The binder covered a largely helical surface of a hemerythrin-like domain-containing protein from Nocardioides, where aliphatic and aromatic side chains lay among polar and charged ones. The binder was a nanobody of 121 residues, and both chains are numbered sequentially rather than by an antibody scheme. Every structure and binding outcome described here was computed, and none was measured.

Target sequence: MTGPLPTWDESARPTTTTYDDADPGAVARGDHLRQIHDMYRQGLDQVAAALDTAVAARDDEAASATALGEARSGIHALGAPVRTAGSWCGQLCRAVEQHHRIEDAVLYPALRAADDGLAAVLDRLGEEHDVVHALLGRLDDALVVVAREPGDPAHLDALVKVYGHFRTLLESHFRYEESQIGTALGVHHVMV

Starting nanobody: QVQLQESGGGLVQAGGSLRLSCAASRSIDDFVTTNWYRQPPGMQRELVATINSFNLRLYADSVKGRFTISRDRARNTVYLQMNSLKPEDTGVYYCNAVELNLEKATLNEYWGQGTQVTVSS

Co-folded model of the target and the binder:
Amino acid sequence: MTGPLPTWDESARPTTTTYDDADPGAVARGDHLRQIHDMYRQGLDQVAAALDTAVAARDDEAASATALGEARSGIHALGAPVRTAGSWCGQLCRAVEQHHRIEDAVLYPALRAADDGLAAVLDRLGEEHDVVHALLGRLDDALVVVAREPGDPAHLDALVKVYGHFRTLLESHFRYEESQIGTALGVHHVMV
Amino acid sequence: QVQLQESGGGLVQAGGSLRLSCAASRSIDDFVTTNWYRQPPGMQRELVATINSFNLRLYADSVKGRFTISRDRARNTVYLQMNSLKPEDTGVYYCNAVELNLEKATLNEYWGQGTQVTVSS
């Protein structure tokens, strides 16, 4: 359950220039991958905003309690914002897992069959999917802890940290994938 | 087998609104995505909107801010709310659903018969 957050070394990523001069029609067809990823980027932004709201509510309650000299339960102030963030994060997590499952089972095998020269890039993308899956497990653990002990403000901080790391890696993964196979999908007419 | 049936098309003046419905013969949670496409007169079919089983949504740039895709699990129906309609929105609107078949490593598509939307100036 504990330990350092899963990660990868971006300097070790294989790259290709095979598709750098592809015709504009192929480039345009391949842009559909970025459009699909934009759906997930919007989800990432929604969860980030919900977490920001939860942090602001916690900070406001702490400041109010100090100013009035009263001990107050954080449960009431954090309940709705934390539930909203948790609900959206859960939906996003399941959607990301399904997206990678489709890529691993359908998209990447079709591309590999069309161009074996992409094998190193596709293998690395699959390895990054394993890291993202591990991070989704760490996110779930952090959400459970916040839900069970909502009065401990350190648990929200831990969730925000895991989420920030997850968002950073997933965005980097999306950019790598778009740059390396987006146009290849267009060239080979592989549906996304 | 999956049956998709569109309804709600018709004639509307520019600036008006319509709501399209796509009723599915199975649970809409079984689909990776449910989509609305349109085919303008004399043109190729184009994607209008997508929703997945996790309520993430995608819209064509030409309809962003005017159209909203949504779904009703209890009725196994996906909707397209179309507001501020323009003559260029005229066309046949099709419902499409995509299902993952892990056993065959394929994506299966299902299409409705289409519903006409005509926006007059």
């Amino acid at each position: 359950m504990t330990g350092p957050l899963p990660t990868w070394d971006e300097s070790a990523r294989p790259t290709t220039t095979t598709y750098d001069d592809a015709d504009p029609g192929a480039v345009a067809r391949g842009d559909h991958l970025r459009q699909i990823h934009d759906m997930y980027r919007q989800g990432l932004d929604q969860v980030a905003a919900a977490l920001d709201t939860a942090v602001a509510a916690r900070d406001d309650e702490a400041a109010s309690a100090t100013a009035l000299g009263e001990a107050r339960s954080g449960i009431h102030a954090l309940g709705a914002p934390v539930r909203t963030a948790g609900s959206w994060c859960g939906q996003l997590c399941r959607a990301v897992e399904q997206h990678h499952r489709i890529e691993d089972a359908v998209l990447y095998p079709a591309l590999r069959a069309a161009d074996d020269g992409l094998a190193a890039v596709l293998d690395r993308l699959g390895e990054e999917h394993d890291v993202v899956h591990a991070l989704l497990g760490r996110l779930d653990d952090a959400l459970v802890v916040v839900a069970r002990e909502p009065g401990d403000p350190a648990h929200l901080d831990a969730l925000v940290k895991v989420y920030g790391h997850f968002r950073t890696l997933l965005e980097s993964h999306f950019r790598y994938e778009e740059s390396q196979i987006g146009t290849a999908l267009g060239v080979h007419h592989v549906m996304v | 087998q999956v049956q998709l049936q569109e309804s709600g098309g018709g004639l509307v003046q520019a600036g008006g609104s319509l709501r399209l419905s796509c009723a599915a013969s199975r649970s809409i949670d079984d689909f990776v995505t449910t989509n609305w496409y349109r085919q303008p007169p004399g043109m190729q079919r184009e994607l209008v909107a997508t929703i997945n089983s996790f309520n993430l949504r995608l819209y064509a740039d030409s309809v962003k801010g005017r159209f909203t895709i949504s779904r009703d699990r209890a009725r196994n129906t996906v909707y397209l709310q179309m507001n501020s309609l323009k003559p260029e929105d005229t066309g046949v609107y099709y419902c499409n659903a995509v299902e993952l078949n892990l056993e065959k490593a394929t994506l299966n598509e299902y299409w409705g018969q289409g519903t006409q939307v005509t926006v007059s100036s």

In the starting model, CDR2 placed F54 against target R94, A95 and Q98, L56 against target M39 and Y40, and L58 against target Q35 and M39. The nanobody's V32 in CDR1, and its L100 and L107 in CDR3, converged on target I102. Each design was made from the best design so far and compared with it.

## Design 1

With V32Y+N52W+F54Q, predicted recognition of the target deteriorated sharply. No reliable pose emerged. The replacements enlarged V32 beside target I102 and N52 near target M39, Y40 and A95, while removing the ring at position 54. Crowding or lost packing may have contributed, but their effects could not be separated.

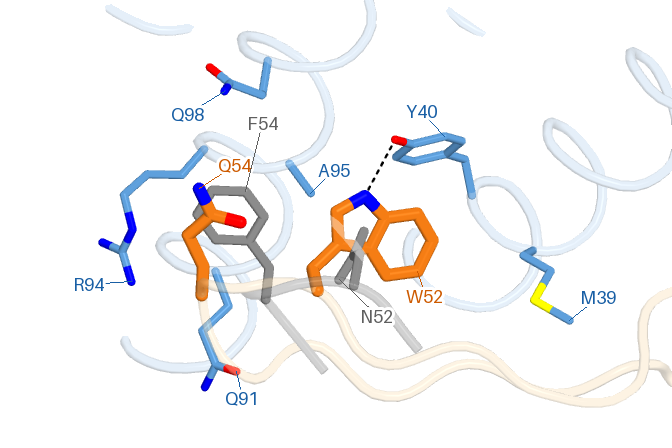
F54Q and N52W near target M39, Y40, R94, A95 and Q98, with old side chains gray, new ones orange and target residues blue. Each close-up shows one of several predicted models, with close polar atoms joined by dashes; the description keeps to bonds found in a majority of the models.

## Design 2

Swapped into the starting design, F54N+L56R+T106D severely impaired modelled binding. The complex could not be placed with confidence. Nanobody F54 and L56 had supplied nonpolar contact around target A95, M39 and Y40, which polar or charged substitutes probably served poorly. Nanobody T106 had only grazed target V106.

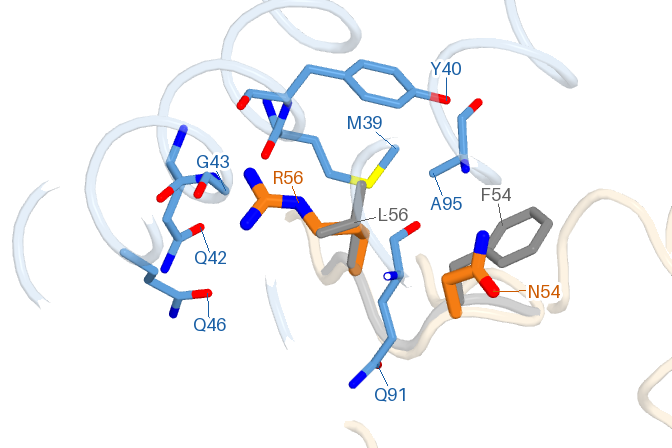
L56R and F54N laid onto the earlier pose, near target M39, Y40, Q91 and A95.

## Design 3

The F54M+L100I+A105S variant was predicted to bind less avidly than the starting design. Its pose was uncertain. Although conservative, the replacements removed the flat ring beside target A95, moved the side-chain branch facing target I102, and added a hydroxyl near target A105 and V106. Shape may therefore have mattered as well as hydrophobicity.

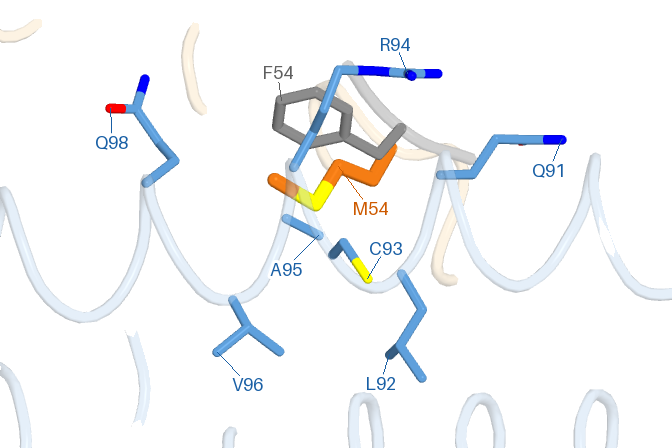
F54M laid onto the earlier pose, near target Q91, R94, A95 and Q98.

## Design 4

Carrying N52L alone, the modelled complex appeared far less stable. The original asparagine had made only marginal contact with target M39, Y40 and A95, yet the variant had no dependable pose. Those contacts did not explain so large a loss, which may have been specific to the surrounding CDR2 sequence.

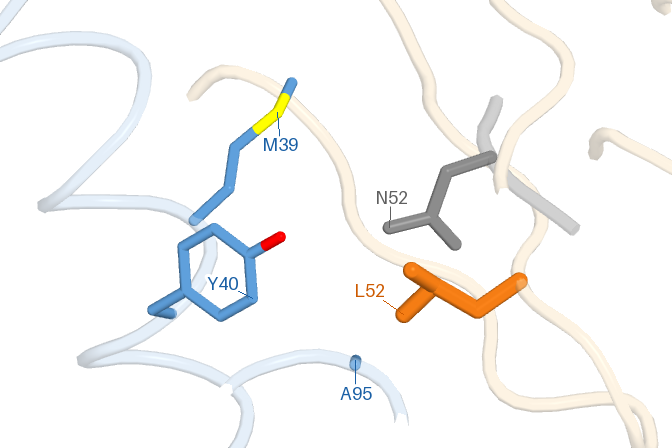
N52L beside target M39, Y40 and A95.

## Design 5

The binder was changed by F54W+T106Y, and a large impairment of predicted binding followed. No convincing arrangement was found. Both replacements added bulk, one against target R94, A95 and Q98 and the other near target V106, and either ring might have been too large for its site.

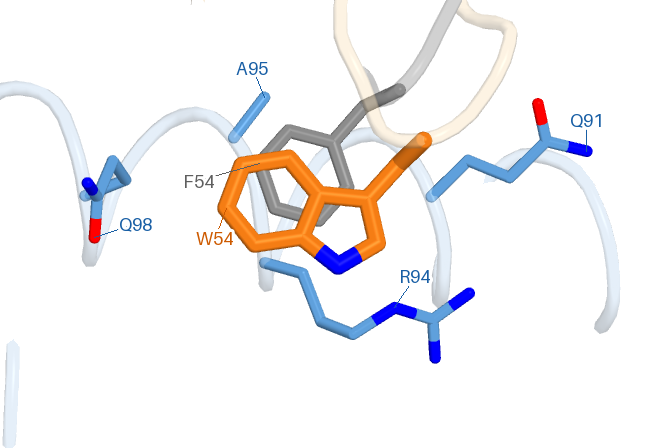
F54W beside target Q91, R94, A95 and Q98.

## Design 6

With L56P+T106I, computed recognition fell steeply. The binder's position was left unresolved. Proline removed the leucine that had rested on target M39 and Y40 and would also have constrained the CDR2 backbone. The effect of isoleucine near target V106 was not isolated.

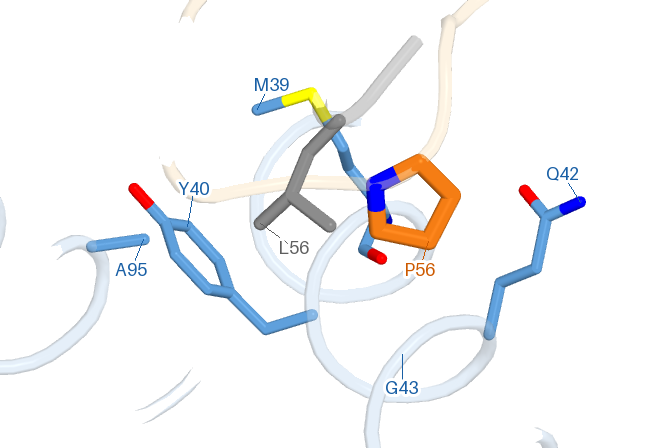
L56P laid onto the earlier pose, near target M39, Y40, G43 and A95.

## Design 7

Introducing N55V+L58E+T106S greatly weakened predicted binding. The model gave no trustworthy pose. Nanobody N55 and T106 had merely brushed target Q91 and V106, whereas L58 had lain against target Q35 and M39. A carboxylate beside that methionine was a plausible, though unproven, cause.

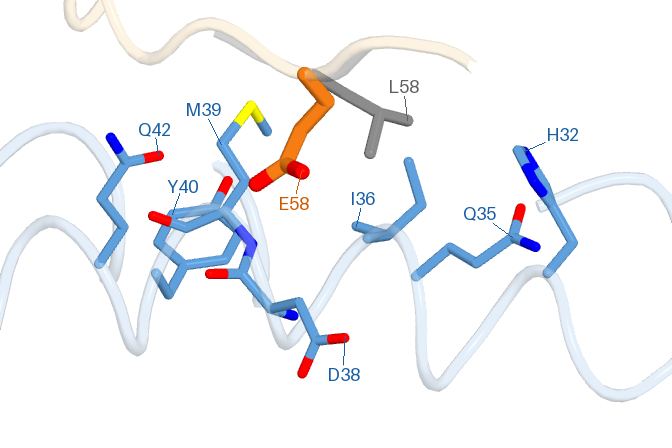
L58E laid onto the earlier pose, near target Q35, I36, D38 and M39.

## Design 8

The F54E+L102Y+E109S variant was expected to bind less tightly than the starting design. Nanobody E54 formed a salt bridge with target R94 but gave up the ring's contacts with A95 and Q98. The pose shifted, and nanobody L58 left target Q35. In CDR3, Y102 only skimmed target Q98, and S109 lost the faint contact with target M191. The new charge pair apparently did not offset these changes.

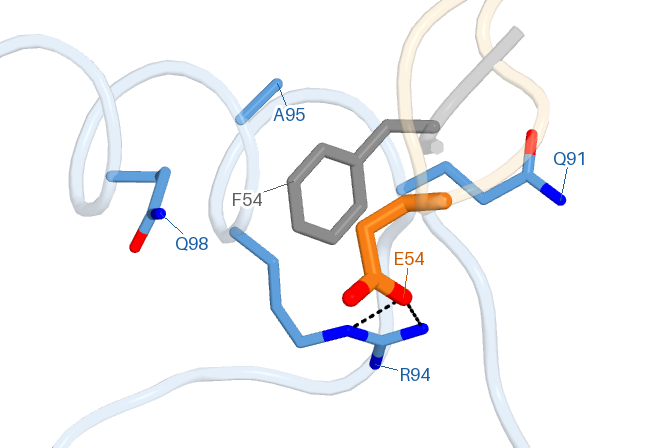
F54E beside target Q91, R94, A95 and Q98.

## Design 9

With L56P+T106R, the computed complex appeared much less stable. Again no pose was reliable. Position 106, near target V106, now held a charged side chain instead of the isoleucine of design 6. The similar outcome suggested that the shared proline, facing target M39 and Y40, was a liability, although it was never tested alone.

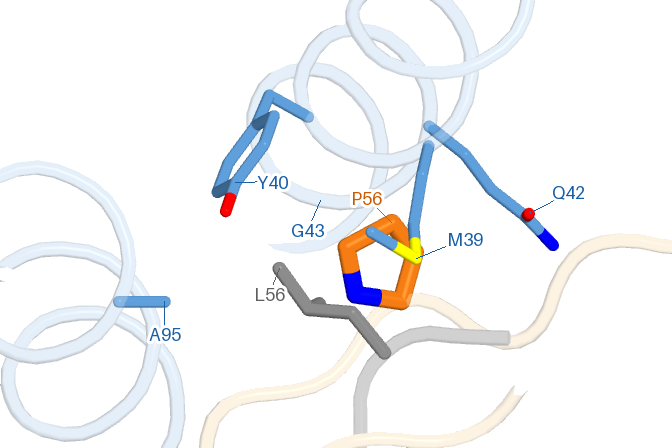
L56P overlaid on the earlier pose, with target M39, Y40, Q42 and G43.

## Design 10

The replacements L100F+L102E brought a large enhancement of predicted binding. Where leucine had reached only target I102, F100 spread across target I102, A105 and V106, and the nanobody's L107 also gained contact with V106. Nanobody E102 lay near the oppositely charged target R101 but scarcely touched it. Broader coverage of a nonpolar patch seemed the likelier explanation, although neither replacement was isolated. Both were carried forward in the best design so far.

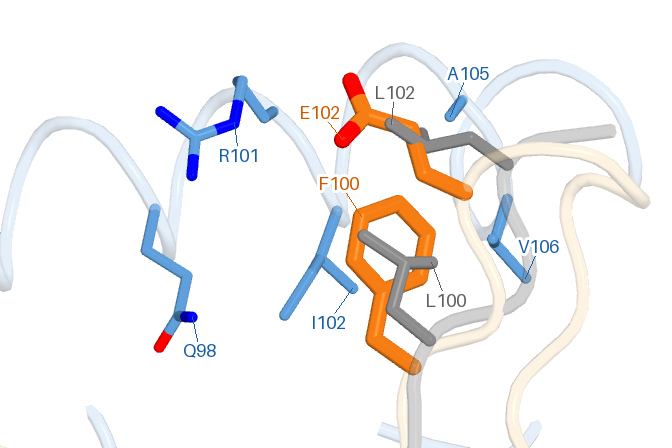
L100F and L102E beside target R101, I102, A105 and V106.

## Design 11

When N52L+L56F was added to design 10, predicted recognition deteriorated. Position 52 moved from target M39 to A95, and position 56 from target M39 and Y40 to G43 and L92. Framework residues Y37 and L47 met target H32 and M39, respectively, and nanobody Y59 gained a backbone hydrogen bond with target Q42, while L58 lost target Q35. The contacts alone did not show why this exchange was unfavorable.

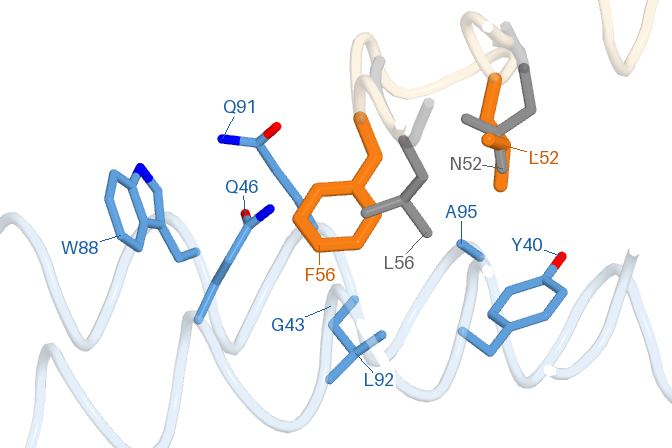
L56F and N52L near target Y40, G43, L92 and A95.

## Design 12

Placed in design 10, S53G+R57Y+L107H impaired modelled binding. Nanobody H107 retained target M191 but lost I102 and V106, as might be expected of a more polar side chain. G53 dropped a slight contact with target Q98, and Y57 settled against target Q42. Nanobody F100 exchanged target A105 for V192, and E102 reached target I102, apparently without making up the loss.

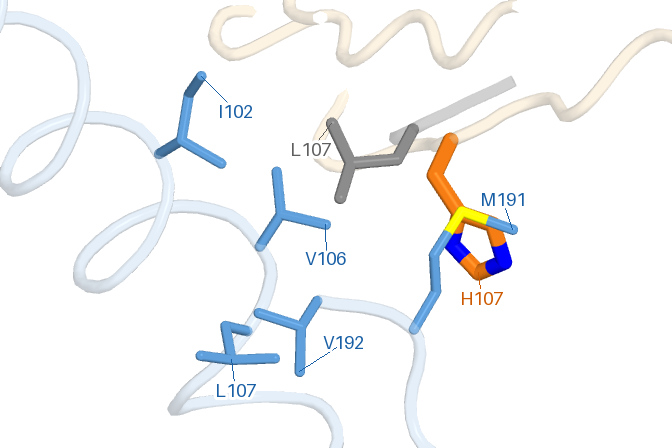
L107H near target I102, V106, M191 and V192.

## Design 13

The N52L+L56F+E109H variant was predicted to bind more avidly than design 10. Nanobody H109 kept the glutamate's contact with target M191 and added a hydrogen bond to the backbone of V192. L52 again moved to target A95, while F56 now lay against target W88, Q91, L92 and A95. Framework Y37 packed against and hydrogen-bonded to target H32, and V32 moved from target I102 to Q98. Nanobody L58 and L107 lost target Q35 and M191, respectively.

Only E109H distinguished this sequence from design 11, so histidine made the difference in this background, perhaps by anchoring CDR3 to the target's terminal loop. All three replacements were retained in the best design so far.

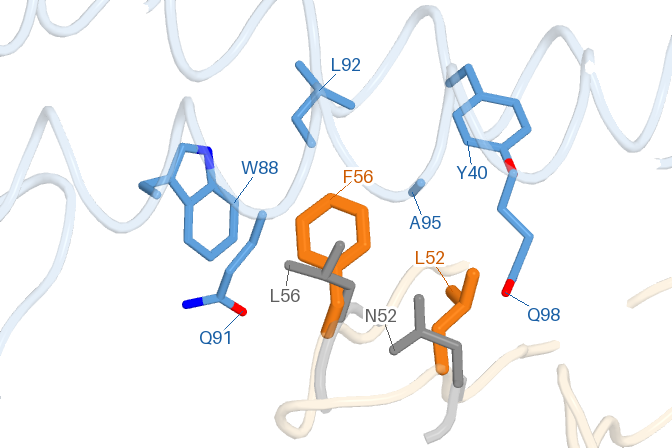
L56F and N52L, with the old binder laid onto the new pose, near target W88, Q91, L92 and A95.

## Design 14

Carrying L52W, the modelled complex appeared more stable than design 13. Tryptophan kept the contact with target A95 and extended to Y40, plausibly filling space that leucine had left open. Nanobody F54 gained target Q91, although Y59 lost its backbone hydrogen bond with target Q42. Tryptophan had also occupied this position in design 1, but with different neighbors and accompanying replacements. This became the best design so far.

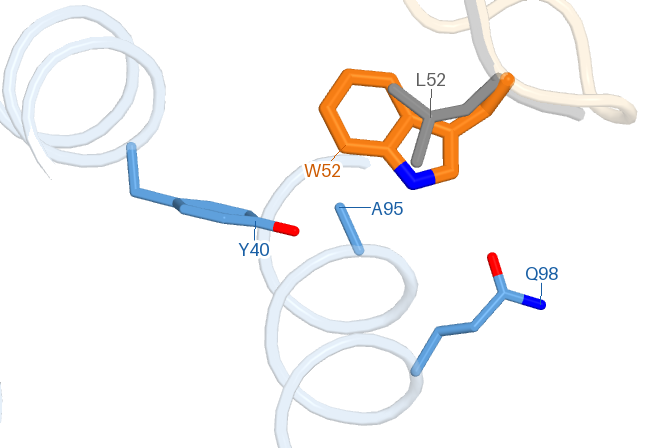
L52W beside target Y40, A95 and Q98.

## Design 15

The binder was changed by F54Y+R57S, with essentially no net effect on predicted binding. Tyrosine still lay against target Q91 and R94, and traded packing on A95 for hydrogen bonds to the backbones of Q91 and A95. Serine, like arginine, only grazed target W88. Design 14 was kept.

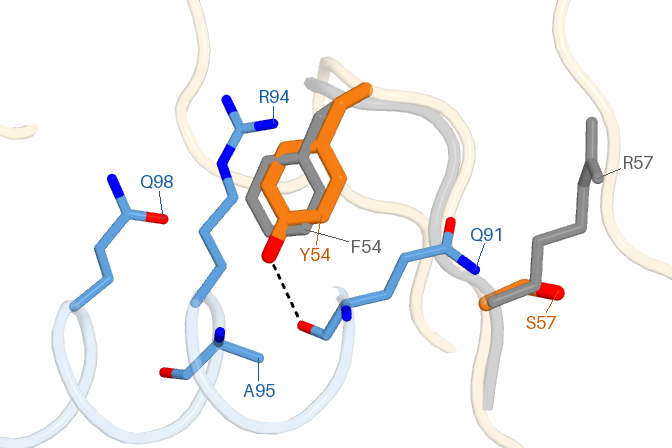
F54Y and R57S, shown with target Q91, R94, A95 and Q98.

## Design 16

With L107N alone, predicted recognition deteriorated drastically. No credible pose remained. The nanobody's leucine had covered target I102 and V106, and a polar amide was presumably a poor partner for these aliphatic side chains, consistent with the contacts that histidine lost in design 12.

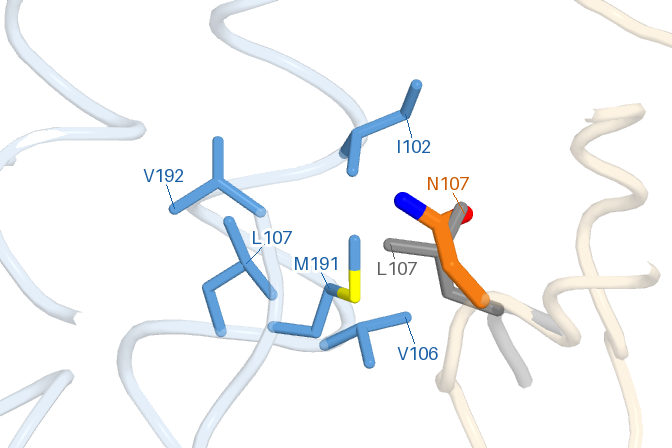
L107N laid onto the earlier pose, near target I102, V106, M191 and V192.

## Design 17

Swapped into design 14, F56W+L107V reduced computed binding. Nanobody W56 kept target Q91, L92 and A95 and gained Y40 and G43, but lost W88. V107 still touched target I102 and V106. Either the lost aromatic contact or looser packing by the shorter valine could have been responsible.

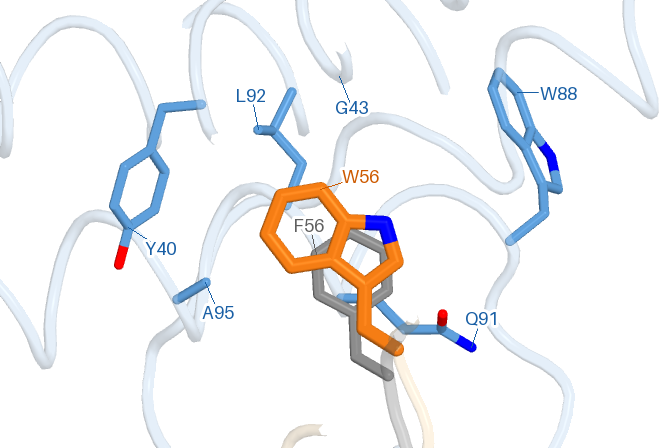
F56W among target Y40, G43, W88, Q91, L92 and A95.

## Design 18

The R57N variant was expected to bind about as well as design 14. Arginine had only brushed target W88, and asparagine made no persistent contact. Together with design 15, this suggested that position 57 contributed little, and the replacement was not kept.

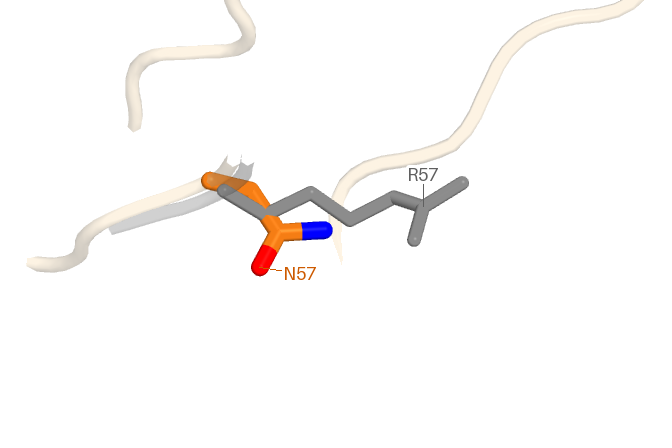
R57N, with no target residue close enough to be drawn.

## The resulting interface

Design 14 was the best overall, differing from the start by N52W+L56F+L100F+L102E+E109H. It had a confidently modelled interface and was predicted to bind far better than the starting nanobody.

Final sequence: QVQLQESGGGLVQAGGSLRLSCAASRSIDDFVTTNWYRQPPGMQRELVATIWSFNFRLYADSVKGRFTISRDRARNTVYLQMNSLKPEDTGVYYCNAVEFNEEKATLNHYWGQGTQVTVSS

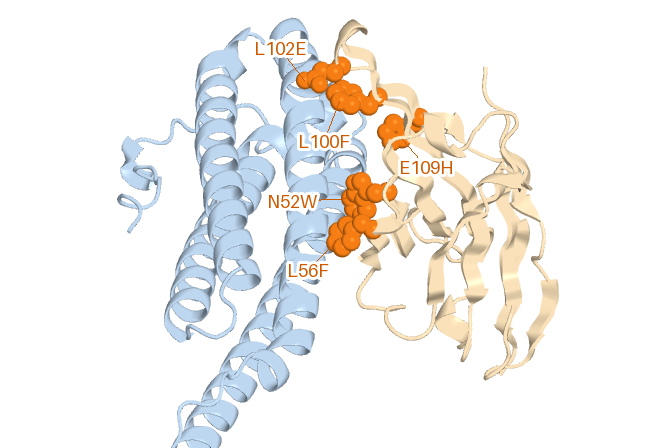
The final complex, with the target pale blue, the binder pale orange and side chains that differ from the start as orange spheres.

The predictions favored nonpolar coverage of two target patches. Around target Y40, W88, Q91, L92, R94 and A95, they favored aromatic CDR2 side chains: tryptophan at 52, phenylalanine or possibly tyrosine at 54, and phenylalanine at 56, with L58 over target M39 and W88. On target I102, A105 and V106, they favored phenylalanine at binder position 100 and leucine at 107.

Polar contacts bordered these patches. Nanobody E102 formed a salt bridge with target R101 in the final model, H109 bonded to the backbone of target V192, and Y37 bonded to target H32. Framework L47 also met target Q35, I36 and M39, and W111 met target M191. Position 57 tolerated small polar residues.

The predictions argued against a polar residue at binder position 107 and, less directly, against proline at 56, charge at 56 or 58, and loss of the ring at 54. Larger hydrophobic residues at 52 and 56 were favored only in designs that also carried F100, E102 and H109, so they should not be expected to help in isolation.